# Mutating a minibinder against T/G mismatch-specific endonuclease

The target is the T/G mismatch-specific endonuclease from Geodermatophilaceae.

Target sequence: MDLARRDGTDEAVVLLDRLVHARVVDLADVRSAVAVLPRCRGSAYARRAVALADGLAQSPPETRLRLLLHRSGLPRPVAQYEVRSGGRFVARVDFAWPEHRLALEYDGAWHGAPDELPRDRRRINGLLAAGWRVHFVTKSDLRRPDVLLADLARILSPG

Starting minibinder: NKIKLLLYLIYKFKYQVDKDDDDDDDDEIKKLVKEIIKILKDMKDKGDEDEDKLKKVKKKAKKILKIIDKDDNEMYLILFLFLMIIDQ

Predicted structure:
């Protein structure tokens, strides 16, 4: 099975996550509304997409990464996890496996903005100082995720 | 803003309709979509969410829902979300 292959509902889930994140609709309200729709292929599709949405992603690639991880069979991460050290906030990360102290971050294309690099370094250093490992996912990784998934499987495996 | 979001969704819907150009039912759907866009643009330009105009938009969207093939997954979902947002 090609784990890189996108599900037919991926773009619907991206749309739903965007709308819920923007607080235009409440995910609970969407779930209730689709539950009472008459049965047809369109409403079955809507139910599948709503079941996969969580409204936490701050960008479409973040939703796509979550869906990739869902299809992979890896342990399910916590989205938008707040890393704390000694009760103090350190960072909010895209995905976390807290039991492994592993953060997974989508890092899009090169930005070029000079002030973003020092902020990113301070944030990463804070995570490292808190005992967290940070793994970055690029756009290329989402297109061809075999290496990413193998790396994650190795990190998340016992022993 | 609600009006901008409804415009986004109806343009996304229009894109799906335009991709499927060879169906006679598409003419009525295209007409209704153009009417919805006109009403929404007017509300956006005036900065005014007129409840009567939104009721007209809702009625037109429900007409589209009755015409579209319920097996067209993306069109059905977009229209469903459109109708939900109107009711908020």
């Amino acid at each position: 099975m090609d784990l890189a292959r996108r599900d037919g509902t991926d773009e619907a889930v991206v749309l739903l996550d965007r709308l819920v994140h923007a607080r235009v609709v409440d995910l609970a309200d969407v779930r209730s509304a689709v539950a009472v729709l008459p049965r047809c292929r369109g409403s079955a599709y809507a139910r599948r997409a709503v079941a996969l949405a969580d409204g936490l992603a701050q960008s479409p690639p973040e939703t796509r990464l979550r869906l990739l991880l869902h299809r992979s069979g890896l342990p399910r991460p916590v989205a938008q996890y707040e890393v704390r050290s000694g009760g103090r906030f350190v960072a909010r990360v895209d995905f976390a496996w807290p039991e492994h102290r592993l953060a997974l971050e989508y890092d899009g294309a090169w930005h070029g903005a000079p002030d973003e690099l020092p902020r990113d370094r301070r944030r990463i250093n804070g995570l490292l100082a808190a005992g967290w490992r940070v793994h970055f996912v690029t756009k290329s990784d989402l297109r061809r995720p075999d290496v990413l998934l193998a790396d994650l499987a190795r990190i998340l495996s016992p022993g | 803003n609600k009006i901008k979001l409804l415009l986004y969704l109806i343009y996304k819907f229009k894109y799906q309709v335009d991709k499927d150009d060879d169906d006679d039912d598409d003419d009525e759907i295209k007409k209704l979509v153009k009417e919805i866009i006109k009403i929404l643009k007017d509300m956006k330009d005036k900065g005014d969410e007129d409840e009567d105009k939104l009721k007209k938009v809702k009625k037109k969207a429900k007409k589209i829902l009755k015409i579209i093939d319920k097996d067209d997954n993306e069109m059905y979902l977009i229209l469903f979300l459109f109708l939900m947002i109107i009711d908020q």

Every structure and binding effect here comes from a computational model, and none is measured.

## Round 1: Y76T

Problem: Tyr76, in the binder's fourth helix, rests against the target's Leu37, Cys40, Gly42 and Ser43. How does a threonine variant compare with the starting design, our first reference?

Solution: It ranks far lower, and the model cannot place the binder with confidence. Threonine is probably too short to cover the same patch as the ring.

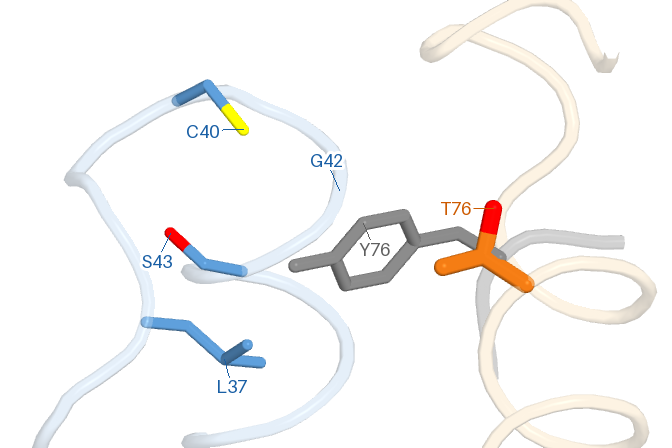
Y76T beside target Leu37, Cys40, Gly42 and Ser43, with the old side chain gray, the new one orange and target residues blue. Here and below, any dashes link polar atoms that lie close in one sampled model; only those that persist from model to model count as bonds in the text.

## Round 2: I85V

Problem: Near the end of the same helix, Ile85 touches the target's Val24 and Val25. What happens with valine, one carbon smaller?

Solution: The ranking hardly moves, so Ile85 stays. Valine still meets Val24 but no longer Val25, which suggests that the lost contact contributes little.

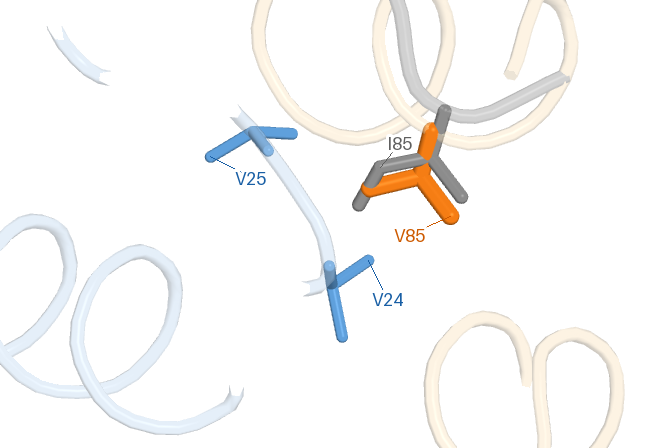
I85V next to target Val24 and Val25.

## Round 3: K41E

Problem: The binder's Lys41, in helix 2, has no lasting contact with the target. What does reversing its charge with glutamate do?

Solution: The predicted effect is neutral, and the reference is unchanged. Glutamate also stays out of the interface, the likely reason the swap matters so little.

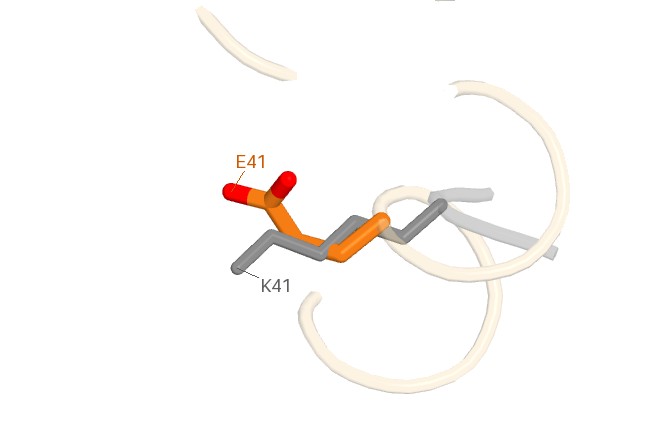
K41E, with no target residue near enough to show.

## Round 4: F80L

Problem: Phe80, in binder helix 4, lies against the target's hydrophobic Ala33, Val34 and Leu37. How does leucine fare there?

Solution: The variant scores below the reference, with no reliable binding mode. Leucine is hydrophobic too, but it may fill this surface less fully than a broad aromatic ring.

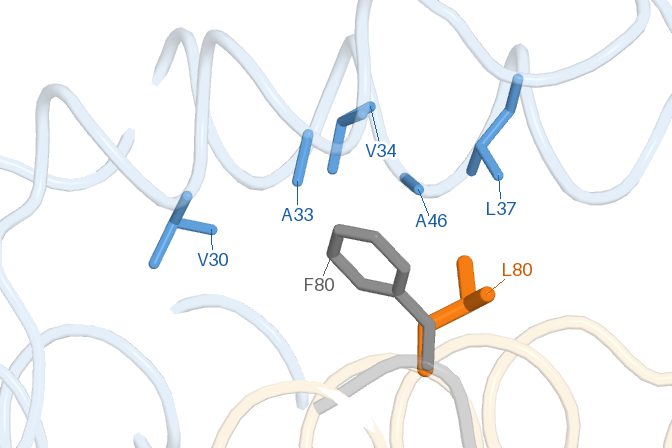
F80L among target Val30, Ala33, Val34, Leu37 and Ala46.

## Round 5: F80V

Problem: What if the same phenylalanine, facing target Ala33, Val34 and Leu37, becomes valine?

Solution: The predicted effect is negative, and the binder's placement is uncertain. With both smaller aliphatic residues falling short, the ring's size or flat shape seems to matter. Phe80 remains.

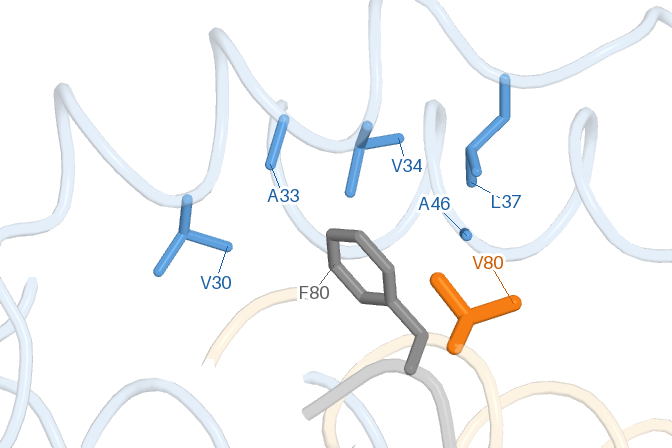
V80 from the F80V mutation, with target Val30, Ala33, Val34, Leu37 and Ala46.

## Round 6: Q88I

Problem: Gln88, at the binder's C-terminus, leans on the target's Val25. What does a nonpolar isoleucine do in its place?

Solution: It scores about level with the reference and is not adopted. Isoleucine keeps the Val25 contact, while binder Leu5 loses touch with target Leu19. A chain end may be too mobile to profit from extra hydrophobicity.

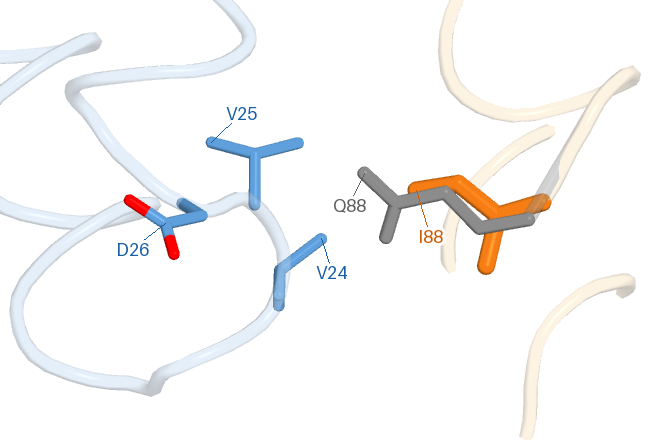
Q88I near target Val24, Val25 and Asp26.

## Round 7: Y76H

Problem: The binder's Tyr76 covers target Leu37, Cys40, Gly42 and Ser43. How does histidine, another aromatic residue, compare?

Solution: The mutation is predicted to destabilize the complex greatly, and no trustworthy arrangement emerges. Histidine and threonine are both smaller and less hydrophobic than tyrosine, so this patch appears to need a large, mostly nonpolar face.

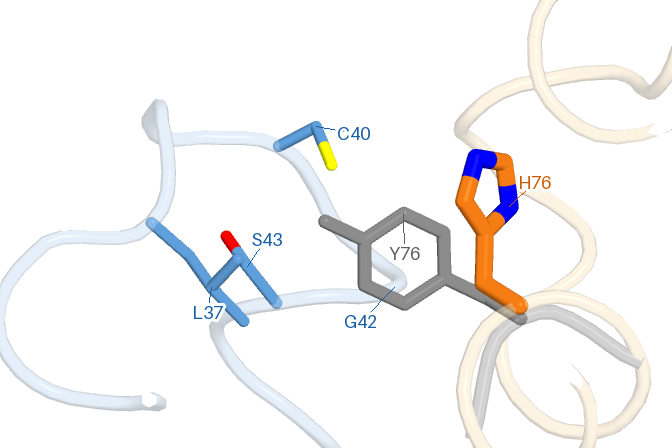
Y76H overlaid on the reference pose, with target Leu37, Cys40, Gly42 and Ser43.

## Round 8: L81I

Problem: Leu81, in binder helix 4, nestles against Leu15, Leu16 and Leu19 on a target helix. What follows from swapping in its isomer, isoleucine?

Solution: The design scores far below the reference and has no dependable docked position. Since the size is unchanged, shape is the likely cause: isoleucine branches closer to the backbone and may fit poorly among the leucines.

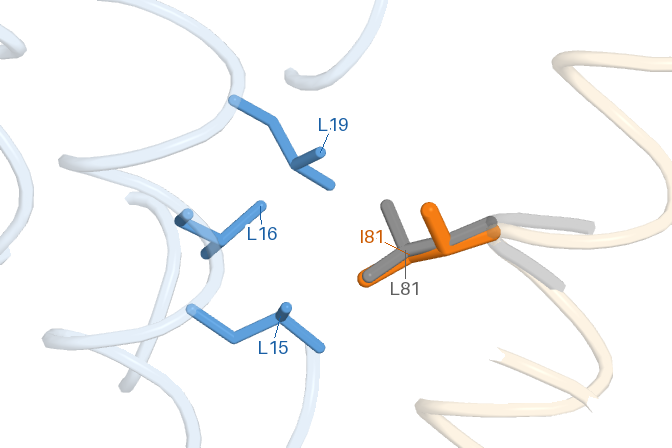
L81I facing target Leu15, Leu16 and Leu19.

## Round 9: N73F

Problem: Asn73, in the binder loop just before helix 4, touches the target's Tyr45. What is the effect of phenylalanine here?

Solution: The predicted effect is strongly negative. The model settles on no clear complex, so contacts offer no explanation. The ring might crowd the site, or the loop might depend on asparagine to lead into the helix.

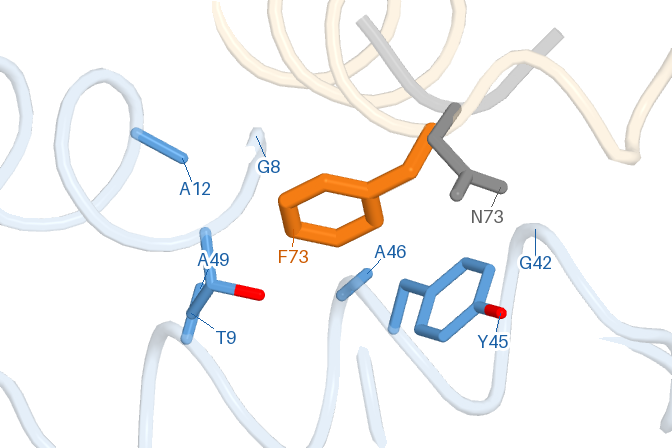
N73F with nearby target residues, including Ala12, Gly42, Tyr45 and Ala46.

## Round 10: Y8R

Problem: In binder helix 1, Tyr8 contacts the target's Leu15 and Arg18 and forms a hydrogen bond with the latter. Where does an arginine variant rank?

Solution: It ranks lower, leaving the bound geometry in doubt. A positive charge beside Arg18 plausibly causes repulsion, and Leu15 would lose its aromatic neighbor.

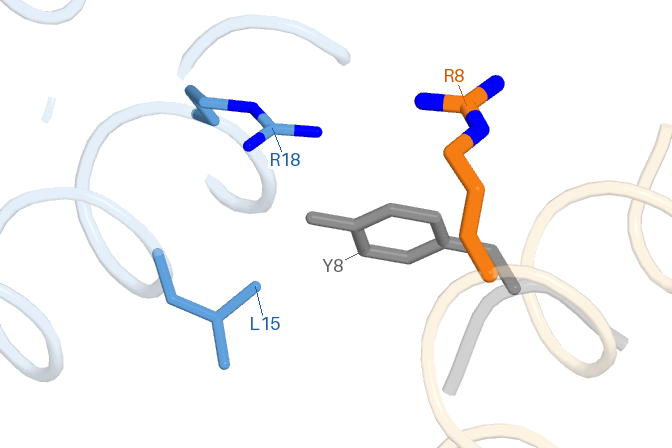
Y8R alongside target Leu15 and Arg18.

## Round 11: N73I

Problem: What happens when Asn73, the binder loop residue against target Tyr45, changes to isoleucine?

Solution: This design ranks far lower and cannot be positioned reliably. Two differently shaped hydrophobic residues now fare poorly here. Asparagine often caps helices and suits tight turns, and either role could explain the pattern.

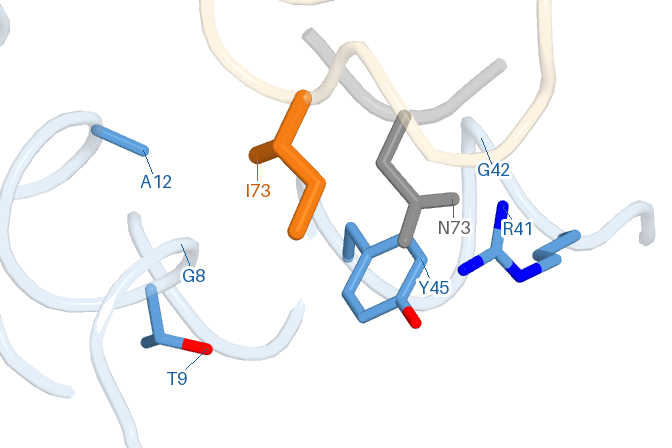
N73I with surrounding target residues, including Ala12, Arg41, Gly42 and Tyr45.

## Round 12: L81R

Problem: The binder's Leu81 meets target Leu15, Leu16 and Leu19. How does the long, flexible side chain of arginine perform there?

Solution: It is predicted to destabilize the complex severely, and the model finds no convincing fit. Burying a charge among leucines is probably costly. Together with L81I, this points to a site selective for both chemistry and shape.

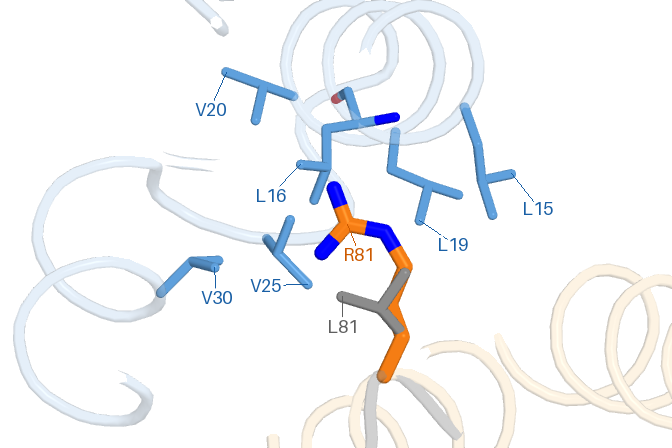
L81R superimposed on the reference pose, amid target residues including Leu15, Leu16 and Leu19.

## Round 13: D72G

Problem: Asp72 sits in the binder loop before helix 4 and makes no consistent target contact. What does removing its side chain with glycine do?

Solution: The variant ranks far higher and becomes the reference. Gly72 only grazes target Arg41, Gly42 and Tyr45, but its neighbors rearrange. Binder Asp69 now touches target Cys40 and takes over from Lys70 in forming a backbone hydrogen bond with Gly42, while binder Asp71 leaves Arg41. In helix 1, Lys12 gains a contact with target Leu15, and Leu5 loses one with Leu19.

Glycine allows backbone angles that other residues resist, which may let the binder's loop settle against the target. Removing a charge from this acidic stretch could also help.

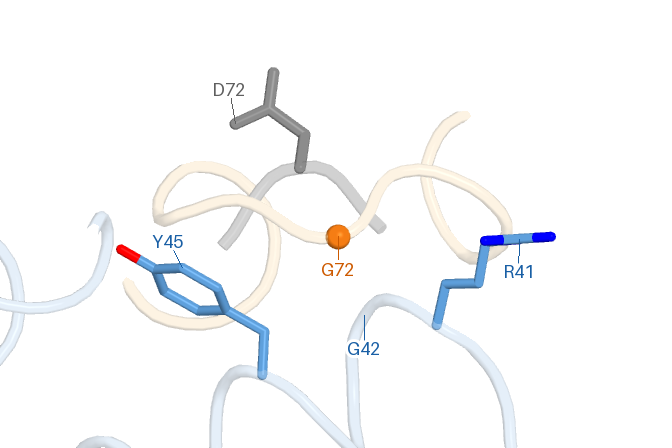
D72G, with the old binder laid onto the new pose beside target Arg41, Gly42 and Tyr45.

## Round 14: E74I

Problem: In the reference, now carrying D72G, Glu74 starts helix 4 and touches the target's Tyr45. What does isoleucine change?

Solution: The predicted effect is positive, and D72G/E74I is the new reference. Ile74 keeps Tyr45 and adds target Glu11 and Ala12, and binder Leu77 also gains a contact with Ala12. Binder Asp71 gives up a backbone hydrogen bond to target Gly42, and Leu81 parts from target Val30.

Isoleucine probably extends the helix's hydrophobic face while removing a negative charge near Glu11.

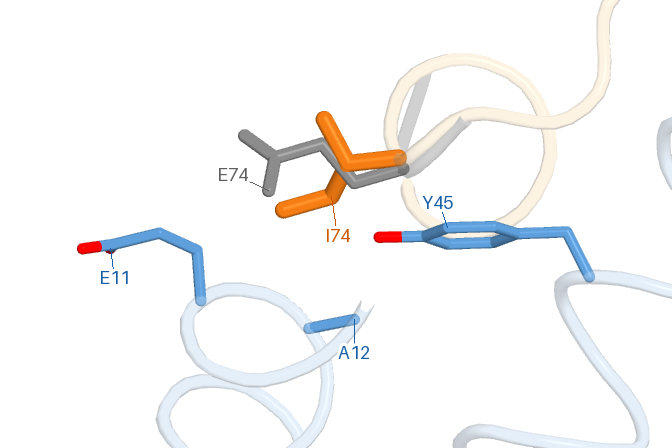
E74I against target Glu11, Ala12 and Tyr45.

## Round 15: M84V

Problem: Met84, in binder helix 4, reaches the target's Asp29, Val30 and Ala33. How does the shorter valine compare?

Solution: The two rank about equally, so Met84 is retained. Valine merely brushes target Val25 and Ala33, but binder Phe80 and Leu81 both pick up Val30, perhaps making up the difference.

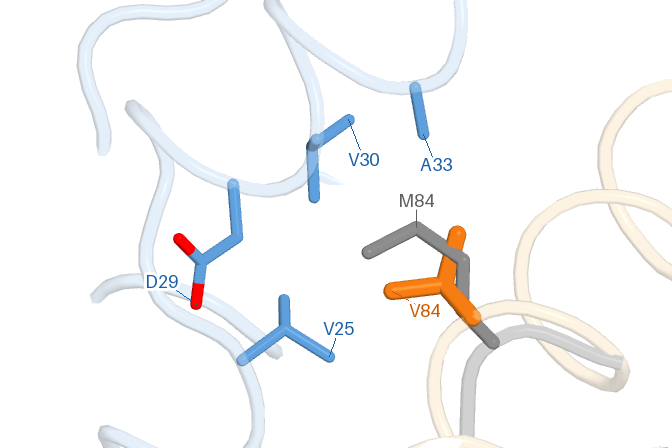
M84V near target Val25, Asp29, Val30 and Ala33.

## Round 16: I74T

Problem: The binder's Ile74 sits against target Glu11, Ala12 and Tyr45. What happens with threonine, similarly branched but bearing a hydroxyl?

Solution: It scores far below the reference and is dropped. Thr74 keeps Ala12 and forms a hydrogen bond with the backbone of target Gly8, but loses Glu11 and Tyr45. Binder Asp69 loses a backbone hydrogen bond to target Arg41, and helix 4 trades contacts with target Cys40 and Leu16 for others with Ala46, Leu15 and Val30.

The new hydrogen bond apparently cannot replace nonpolar packing, consistent with isoleucine also outranking glutamate.

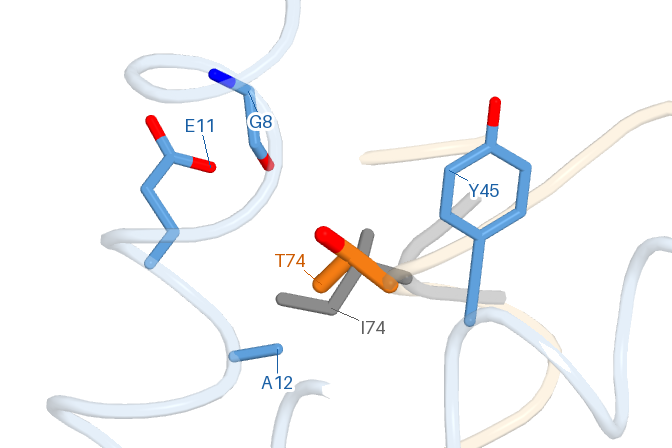
I74T beside target Gly8, Glu11, Ala12 and Tyr45.

## The resulting design: D72G/E74I

The best design overall carries D72G/E74I. It ranks far higher than the start, and its interface is predicted with confidence.

Final sequence: NKIKLLLYLIYKFKYQVDKDDDDDDDDEIKKLVKEIIKILKDMKDKGDEDEDKLKKVKKKAKKILKIIDKDGNIMYLILFLFLMIIDQ

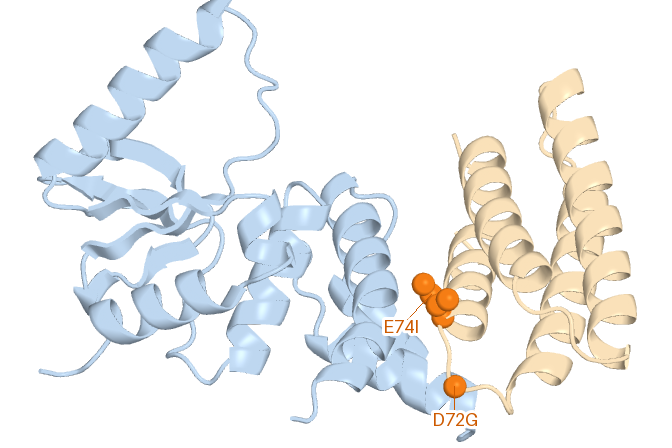
The whole final complex, with the target pale blue, the binder pale orange and the D72G/E74I changes as orange spheres.

## What this target wants from a binder

The predictions favor a hydrophobic face along binder helix 4, made of Ile74, Tyr76, Leu77, Phe80, Leu81, Met84 and Ile85. Among the residues tried, they prefer large aromatic rings at 76 and 80, leucine at 81 against the target's leucine cluster, and nonpolar isoleucine at 74. Helix 1 adds support, with Tyr8 hydrogen-bonding to target Arg18.

In the loop before helix 4, the model prefers glycine at 72 and asparagine at 73. These may help shape the chain so that binder Asp69 forms backbone hydrogen bonds with target Arg41 and Gly42. Binder positions 41, 84, 85 and 88 each tolerate the one substitution tried.

The predictions argue against smaller residues at 76 or 80, isoleucine or arginine at 81, bulky hydrophobic residues at 73, polar residues at 74, and arginine at 8.